# Reshaping a minibinder for a Mov34/MPN/PAD-1 family protein

The target is a Mov34/MPN/PAD-1 family protein from Sphingomonadaceae, or possibly one domain of it: MAVILSSCIKAELLDWASKAGTEEVCGLLLGQGNEVEQAVLTQNVAESRTRHFEIDPKALLAANKASRSGGPQIVGYFHSHPDPVEPVPSDMDIASAANDGRYWLIIGCGEVKAWLPRPDGDGKIEAFEPVAIIEG

The starting design is a 75-residue minibinder: MRIDELIELLEKRYRVRDSNGGIVIDEEDLKAFGERIEKYGDENTYVVYLGNYKLILYYDPDEELYYVLQRYFIQ

Computed backbone of the complex, before any changes:
Amino acid sequence: MAVILSSCIKAELLDWASKAGTEEVCGLLLGQGNEVEQAVLTQNVAESRTRHFEIDPKALLAANKASRSGGPQIVGYFHSHPDPVEPVPSDMDIASAANDGRYWLIIGCGEVKAWLPRPDGDGKIEAFEPVAIIEG
Amino acid sequence: MRIDELIELLEKRYRVRDSNGGIVIDEEDLKAFGERIEKYGDENTYVVYLGNYKLILYYDPDEELYYVLQRYFIQ
């Protein structure tokens, strides 16, 4: 199981996270299937941006409309964990995740890690499975 | 469509569990539905608070359907 992510996009994610100081960055991953073609930085609209992320609803709507009109698909999401938090899904991330087949890329401690929600028998997300990143 | 009509629609979709982008809302979350419902902007987008979840919804008037754009756990 793998997600394809160019070194250019990986560098963008790392750069955005490093420049945000103590705040989480977040955004959308656009492309097809398991290939990320573009990362879109969005405004983090959470009340406490140092501990949480929420993707700007306007960006979510725009990406959804573009996808339905034959544009790129939403293949995943990204957010960062400010130092010293590792790029591992939190309990809050797991509780928020949907069974939608979309990748979660988490940036932390100078690394980018990829994850995919794993549903239980009732369809509720119980964990995130690690996903290999193939740099293209 | 009015908010009470949205609540009824979500309750019906709760019983139909398997669709891409469908909402799975347990009964406890539905009981909290009316506490915090906010229209977001001018594009038929709503923020709805159900139990410990914050839902971002879009109403498409042409299809007459509600789409869940995202959900967040906010405990």

The site on the target includes a largely hydrophobic helical patch formed by P57, L60 and L61, with positively charged K65 and R68 farther along. The loop carrying F53, E54 and I55 leads into this patch, and another stretch, from M92 to A98, offers nonpolar surface and exposed backbone. The binder starts out meeting the site mainly through strand 4 (K54, I56, Y58) and strand 5 (L69 to F73).

Every structure and outcome here is a computer prediction, and nothing has been measured. A script picks the mutations, and each candidate is built on and compared with the reference, meaning the best design so far.

## Strands 4 and 5 across the site

Is F73→L an improvement on the starting design? No, it is a predicted step backward. The binder's F73, on strand 5, rests against target M92, A95 and S96, with a backbone hydrogen bond to S96. With leucine there, the binder cannot be placed reliably, so we can only infer that a smaller side chain covers this surface less well.

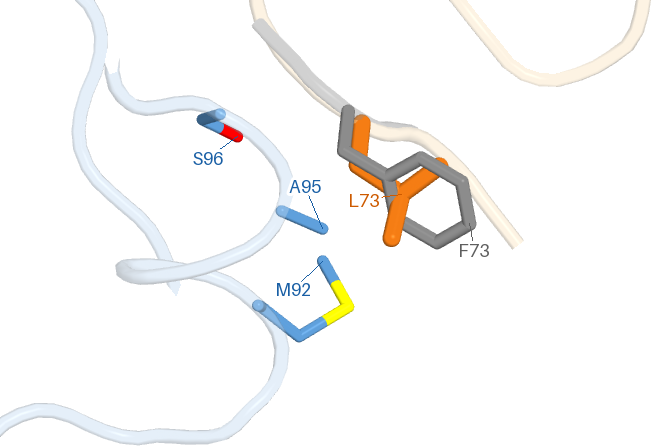
F73→L beside target M92, A95 and S96, with the old side chain in gray, the new one in orange and target residues in blue. Here and below, any dashes link polar atoms that lie close in one sampled model; only those that persist from model to model count as bonds in the text.

How do Y58→V and F73→M together alter recognition of the target? Predicted recognition worsens. The binder gives up the strand 4 ring that lies against target L61 and K65, along with the ring at 73. The modelled complex is again too uncertain to read, and the two mutations' effects cannot be separated.

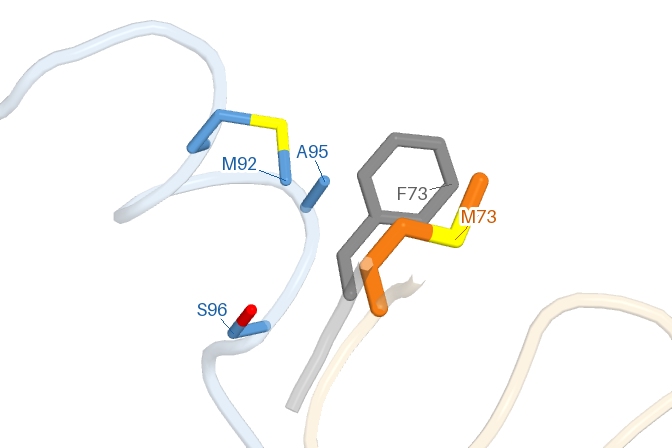
F73→M with target M92, A95 and S96.

Does L69→N weaken binding? Yes, the prediction is far weaker. The binder's L69, on strand 5, nestles against target L60, L61 and N64. Asparagine is similar in size but polar, so it probably suits those leucines poorly, although no dependable structure emerges to show this.

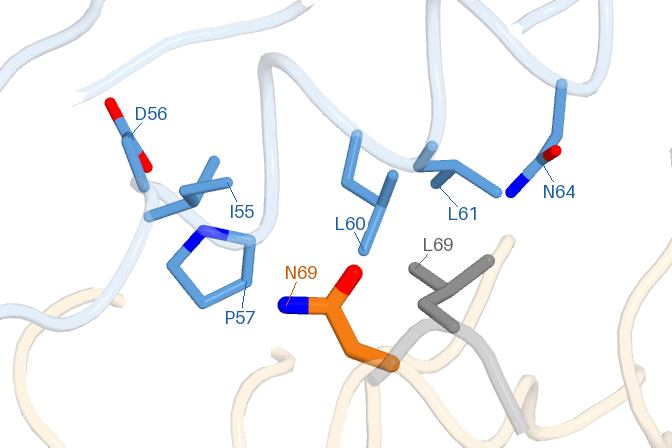
L69→N near target P57, L60, L61 and N64.

Could F73→W give the binder a tighter hold? No, the modelled hold stays similar. Tryptophan keeps the contacts with target A95 and S96, including the backbone hydrogen bond, but loses M92. Set beside the leucine result, this suggests that an aromatic ring suits the position and extra bulk adds little. F73 stays.

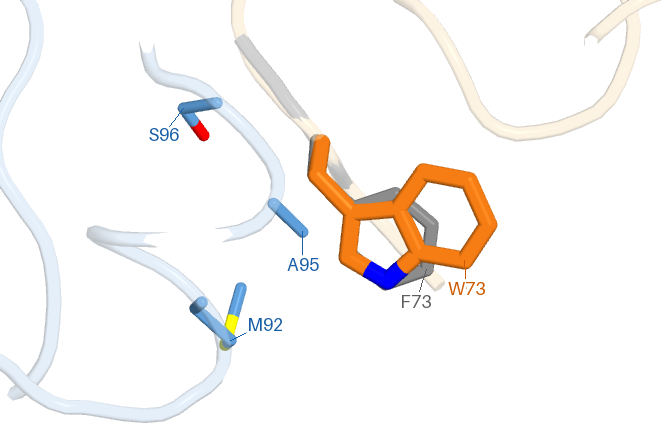
F73→W with target M92, A95 and S96.

Does the R71→Y candidate outperform the reference? No, they are predicted to perform alike. On strand 5, the binder's R71 hydrogen-bonds to the backbone of target S96 and A97 and touches A98. With tyrosine the binder shifts, bonding to the backbone of A97 and A98 and leaning on S96 and A98. One arrangement seems as good as the other, and R71 is retained.

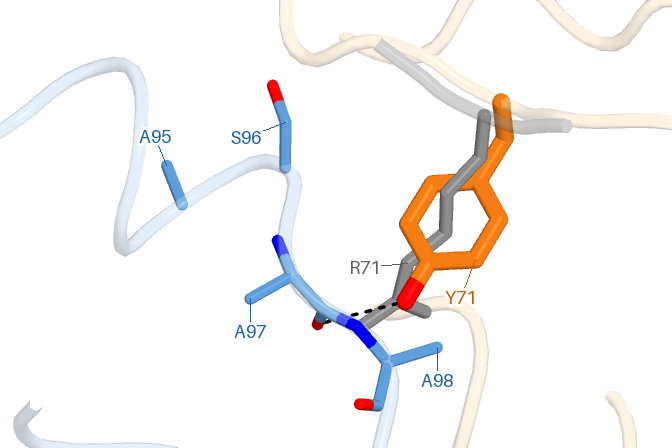
R71→Y alongside target A95, S96, A97 and A98.

How does the Y58→E candidate bind compared with the reference? It is predicted to bind more tightly, and becomes the new reference. Like tyrosine, glutamate lies against target L61 and K65, but it also forms a salt bridge with R68. Bringing negative charge to this basic patch apparently outweighs a lost contact between binder I56 and target P57.

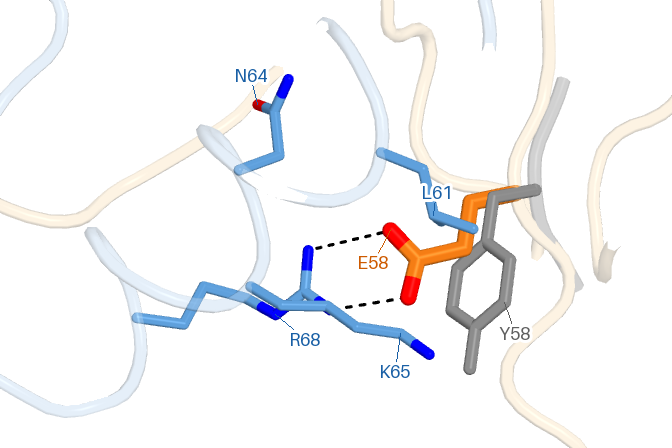
Y58→E among target L61, N64, K65 and R68.

## In and beside the strands

Is I74→F an improvement on the reference? No, the two are roughly equal in the prediction. The binder's I74, in the loop after strand 5, has no consistent contact with the target, and phenylalanine only grazes target M92. That seems too little to matter, and the mutation is dropped.

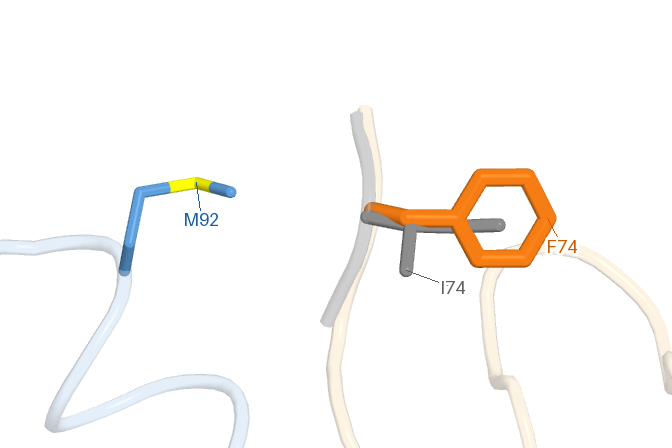
I74→F next to target M92.

What do K54→R and Q70→N do to recognition? It is computed to worsen, so neither is kept. Arginine preserves the salt bridge from binder position 54 to target E54, but loses lysine's close packing there. On strand 5, binder Q70 lies against target L60 and Y77, which the shorter asparagine hardly reaches. Either loss could be responsible.

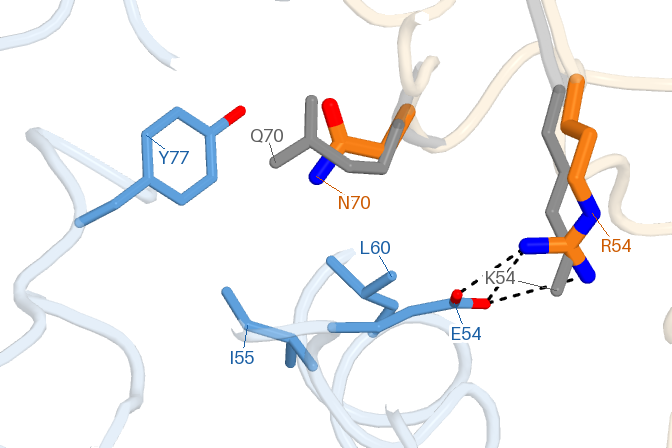
Q70→N and K54→R with target E54, I55, L60 and Y77.

Do I56→V and Q70→M weaken binding? No, they are predicted to strengthen it, and both enter the reference. On strand 4, valine settles against target P57 and L60, which isoleucine only brushes. Methionine keeps the contacts with target L60 and Y77 and extends to W104, while binder Y72 gains contact with target F53. A flexible, nonpolar chain plausibly suits these surroundings better than glutamine's amide, but the credit belongs to the pair.

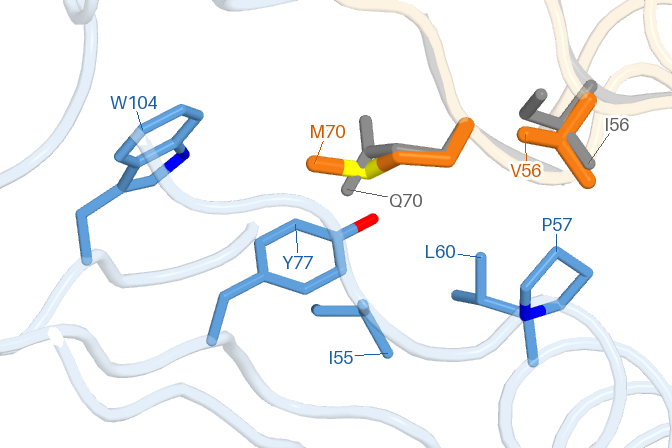
Q70→M and I56→V with target I55, P57, L60, Y77 and W104.

## The rim and the centre of the interface

Could E8→R, N20→Y and G34→A tighten the binder's hold? Yes, the modelled hold is tighter, and all three are carried forward. In the binder's first helix, position 8 loses a faint contact with target D122. Loop position 20 moves from target R102 to R68, where a ring offers arginine a broad surface, and loop position 34 has no lasting contact before or after.

Elsewhere, binder K12 meets target D122, binder Y14 meets target N99, and binder Y40 hydrogen-bonds to target D56. The gain may reflect a wider settling of the rim and cannot be assigned to any one mutation.

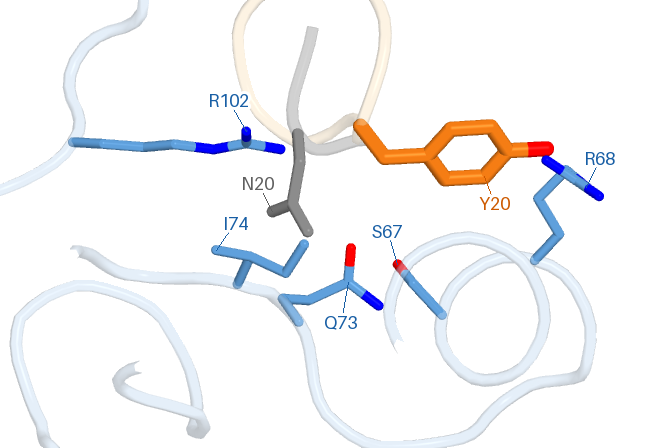
N20→Y near target S67, R68, Q73, I74 and R102.

Does a candidate with E43→L and Y72→Q outperform the reference? No, it is predicted to underperform by a wide margin. The binder's loop residue E43 touches target L61 and forms a salt bridge with K65. Leucine contacts target K58 and L61 but cannot pair with a charge.

On strand 5, binder Y72 lies against target F53 and E54 and hydrogen-bonds to the backbone of I55. Glutamine bonds to the F53 backbone instead and touches E54 and S96, while binder R71 loses its bond to target S96. Either mutation could be costly, and new contacts with target I55 and P57 evidently do not compensate.

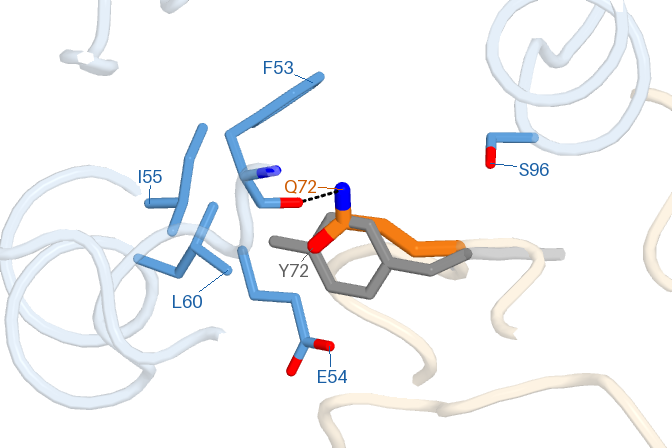
Y72→Q with target F53, E54, I55, L60 and S96.

How does binding with E43→Y and M70→V compare with the reference? It is expected to be far weaker. Tyrosine also touches target K58 and L61 at the price of the K65 salt bridge. The short valine reaches target L60 but neither Y77 nor W104, and binder V56 and L69 lose touch with target L60 and L61, respectively. Both the missing charge and the thinner hydrophobic contact are plausible causes.

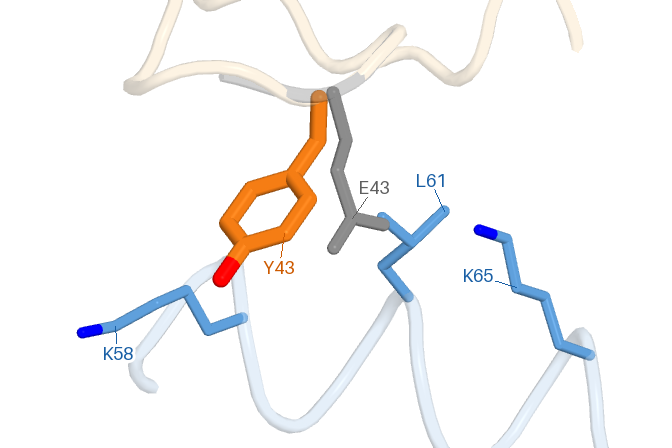
E43→Y beside target K58, L61 and K65.

## Strand 4 and the binder's loops

Is E58→S an improvement? No, the prediction is a step backward. Short, neutral serine loses the salt bridge to target R68 and scarcely reaches L61, while binder Y14 parts from target N99. This supports the idea that glutamate's charge and reach are useful, and E58 stays.

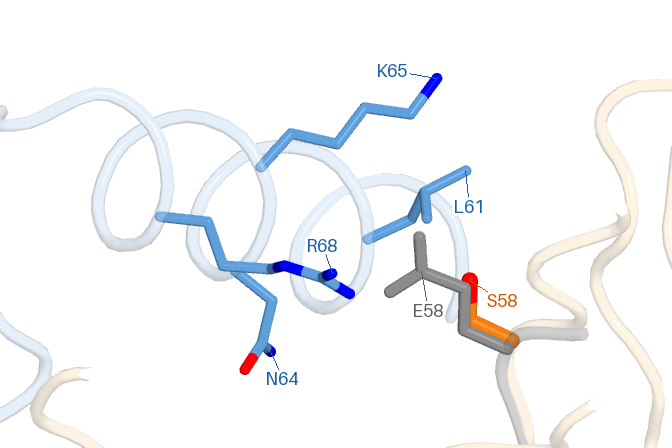
E58→S among target L61, N64, K65 and R68.

How does Y14→H alter recognition? Predicted recognition improves, making this the new reference. The binder's loop residue Y14 lies against target A98, N99 and D100, yet histidine has no persistent target contact, so its own contacts do not explain the gain.

The effect may be indirect. Binder Y20 now reaches target Y77, and binder R17 rests against target R68 despite their like charges. Meanwhile, binder K12 and R71 lose contact with target D122 and A98, respectively.

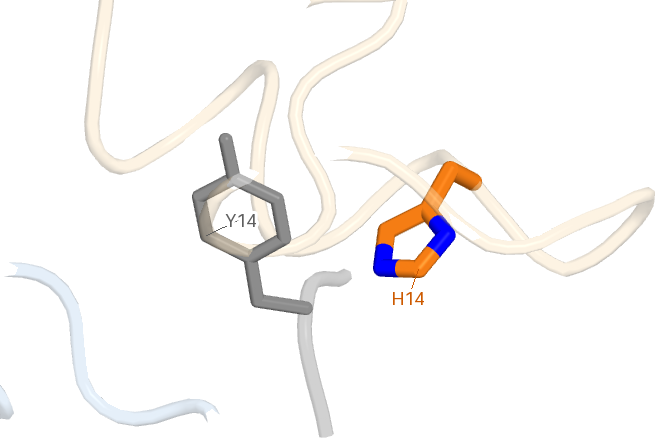
Y14→H with the old binder overlaid on the new pose and no target residue near enough to draw.

Does D18→N weaken binding? No, modelled binding looks unaffected. Aspartate in this binder loop does not engage the target consistently, and neutral asparagine only skims target N64, S67, Q73 and R102. The charge seems to matter little here, and D18 remains.

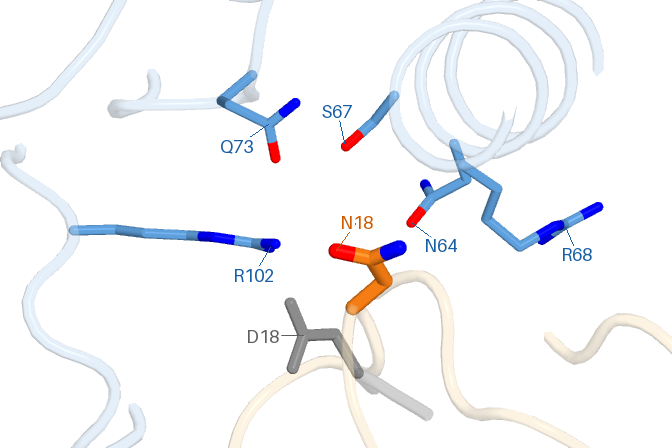
D18→N near target N64, S67, R68, Q73 and R102.

## The strands against the target's helix and loop

Could E58→M give a tighter hold? No, the computed hold is looser. Methionine touches target L61 and R68 but cannot form glutamate's salt bridge. The surroundings rearrange: binder D60 pairs with R68 and binder Y67 leans on it, while binder R17 leaves it and binder Y20 leaves target Y77. Since neither serine nor methionine matches glutamate, the charge at position 58 itself probably matters.

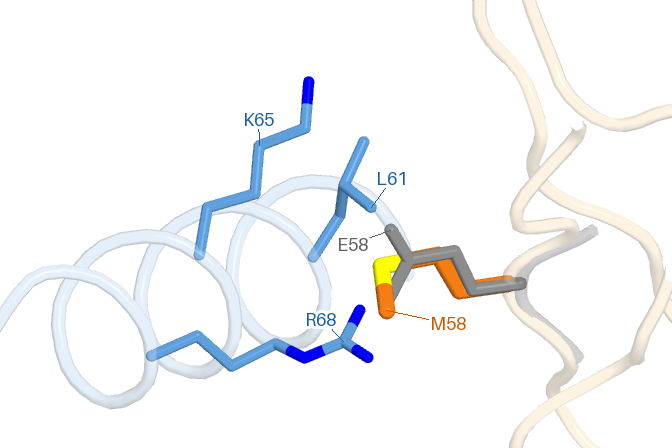
E58→M with target L61, K65 and R68.

Does the Y72→L candidate outperform the reference? No, its predicted binding is far poorer. Leucine still contacts target F53 and E54, but the hydrogen bond to the I55 backbone disappears, as it does with glutamine. That points to the bond as important, although the aromatic ring is lost too and may also contribute.

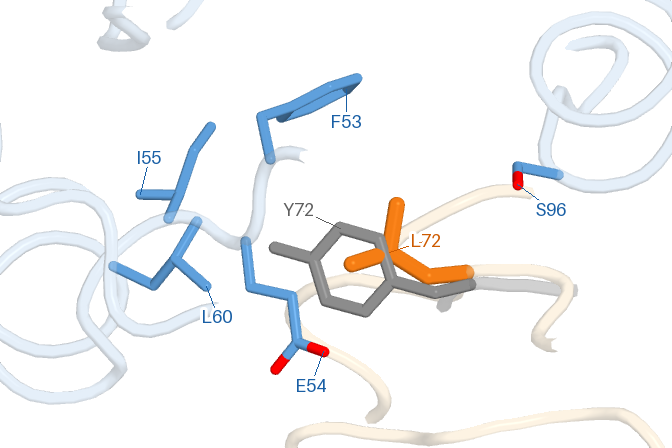
Y72→L with target F53, E54, I55, L60 and S96.

## The whole interface

The best design is the Y14→H candidate, which also carries E8→R, N20→Y, G34→A, I56→V, Y58→E and Q70→M. It is predicted to bind far better than the starting design, and its interface is modelled with confidence.

Its sequence is: MRIDELIRLLEKRHRVRDSYGGIVIDEEDLKAFAERIEKYGDENTYVVYLGNYKLVLEYDPDEELYYVLMRYFIQ

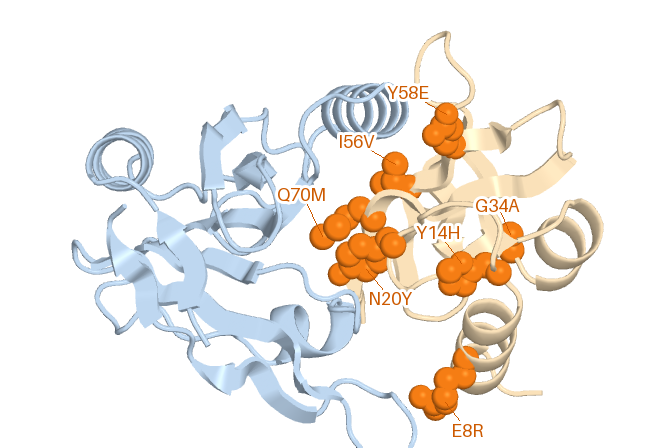
The final complex, with the target in pale blue, the binder in pale orange and side chains that differ from the start as orange spheres.

The predictions favor a hydrophobic centre. Binder L69 covers target L60 and L61, while binder V56 and M70, favored as a pair, span target P57, L60, Y77 and W104. Aromatic residues are preferred alongside: tyrosine at binder position 72, bonded to the target's I55 backbone, and phenylalanine or tryptophan at 73. Binder position 71 accepts arginine or tyrosine, both of which bond to the target backbone around A97.

Around that centre, the favored design pairs opposite charges. The clearest case is binder E58 with target R68. Binder E43 with target K65 and binder K54 with target E54 also look worth keeping, though those positions change only alongside other mutations. At the rim, histidine is preferred to tyrosine at binder position 14, and binder Y20 ends up against target Y77, A97 and A98, with a hydrogen bond to the S96 backbone.

In the binder, the predictions argue against putting polar asparagine at 69, trading the rings at 72 or 73 for leucine, removing the charge at 58 and, less certainly, shortening the side chain at 70.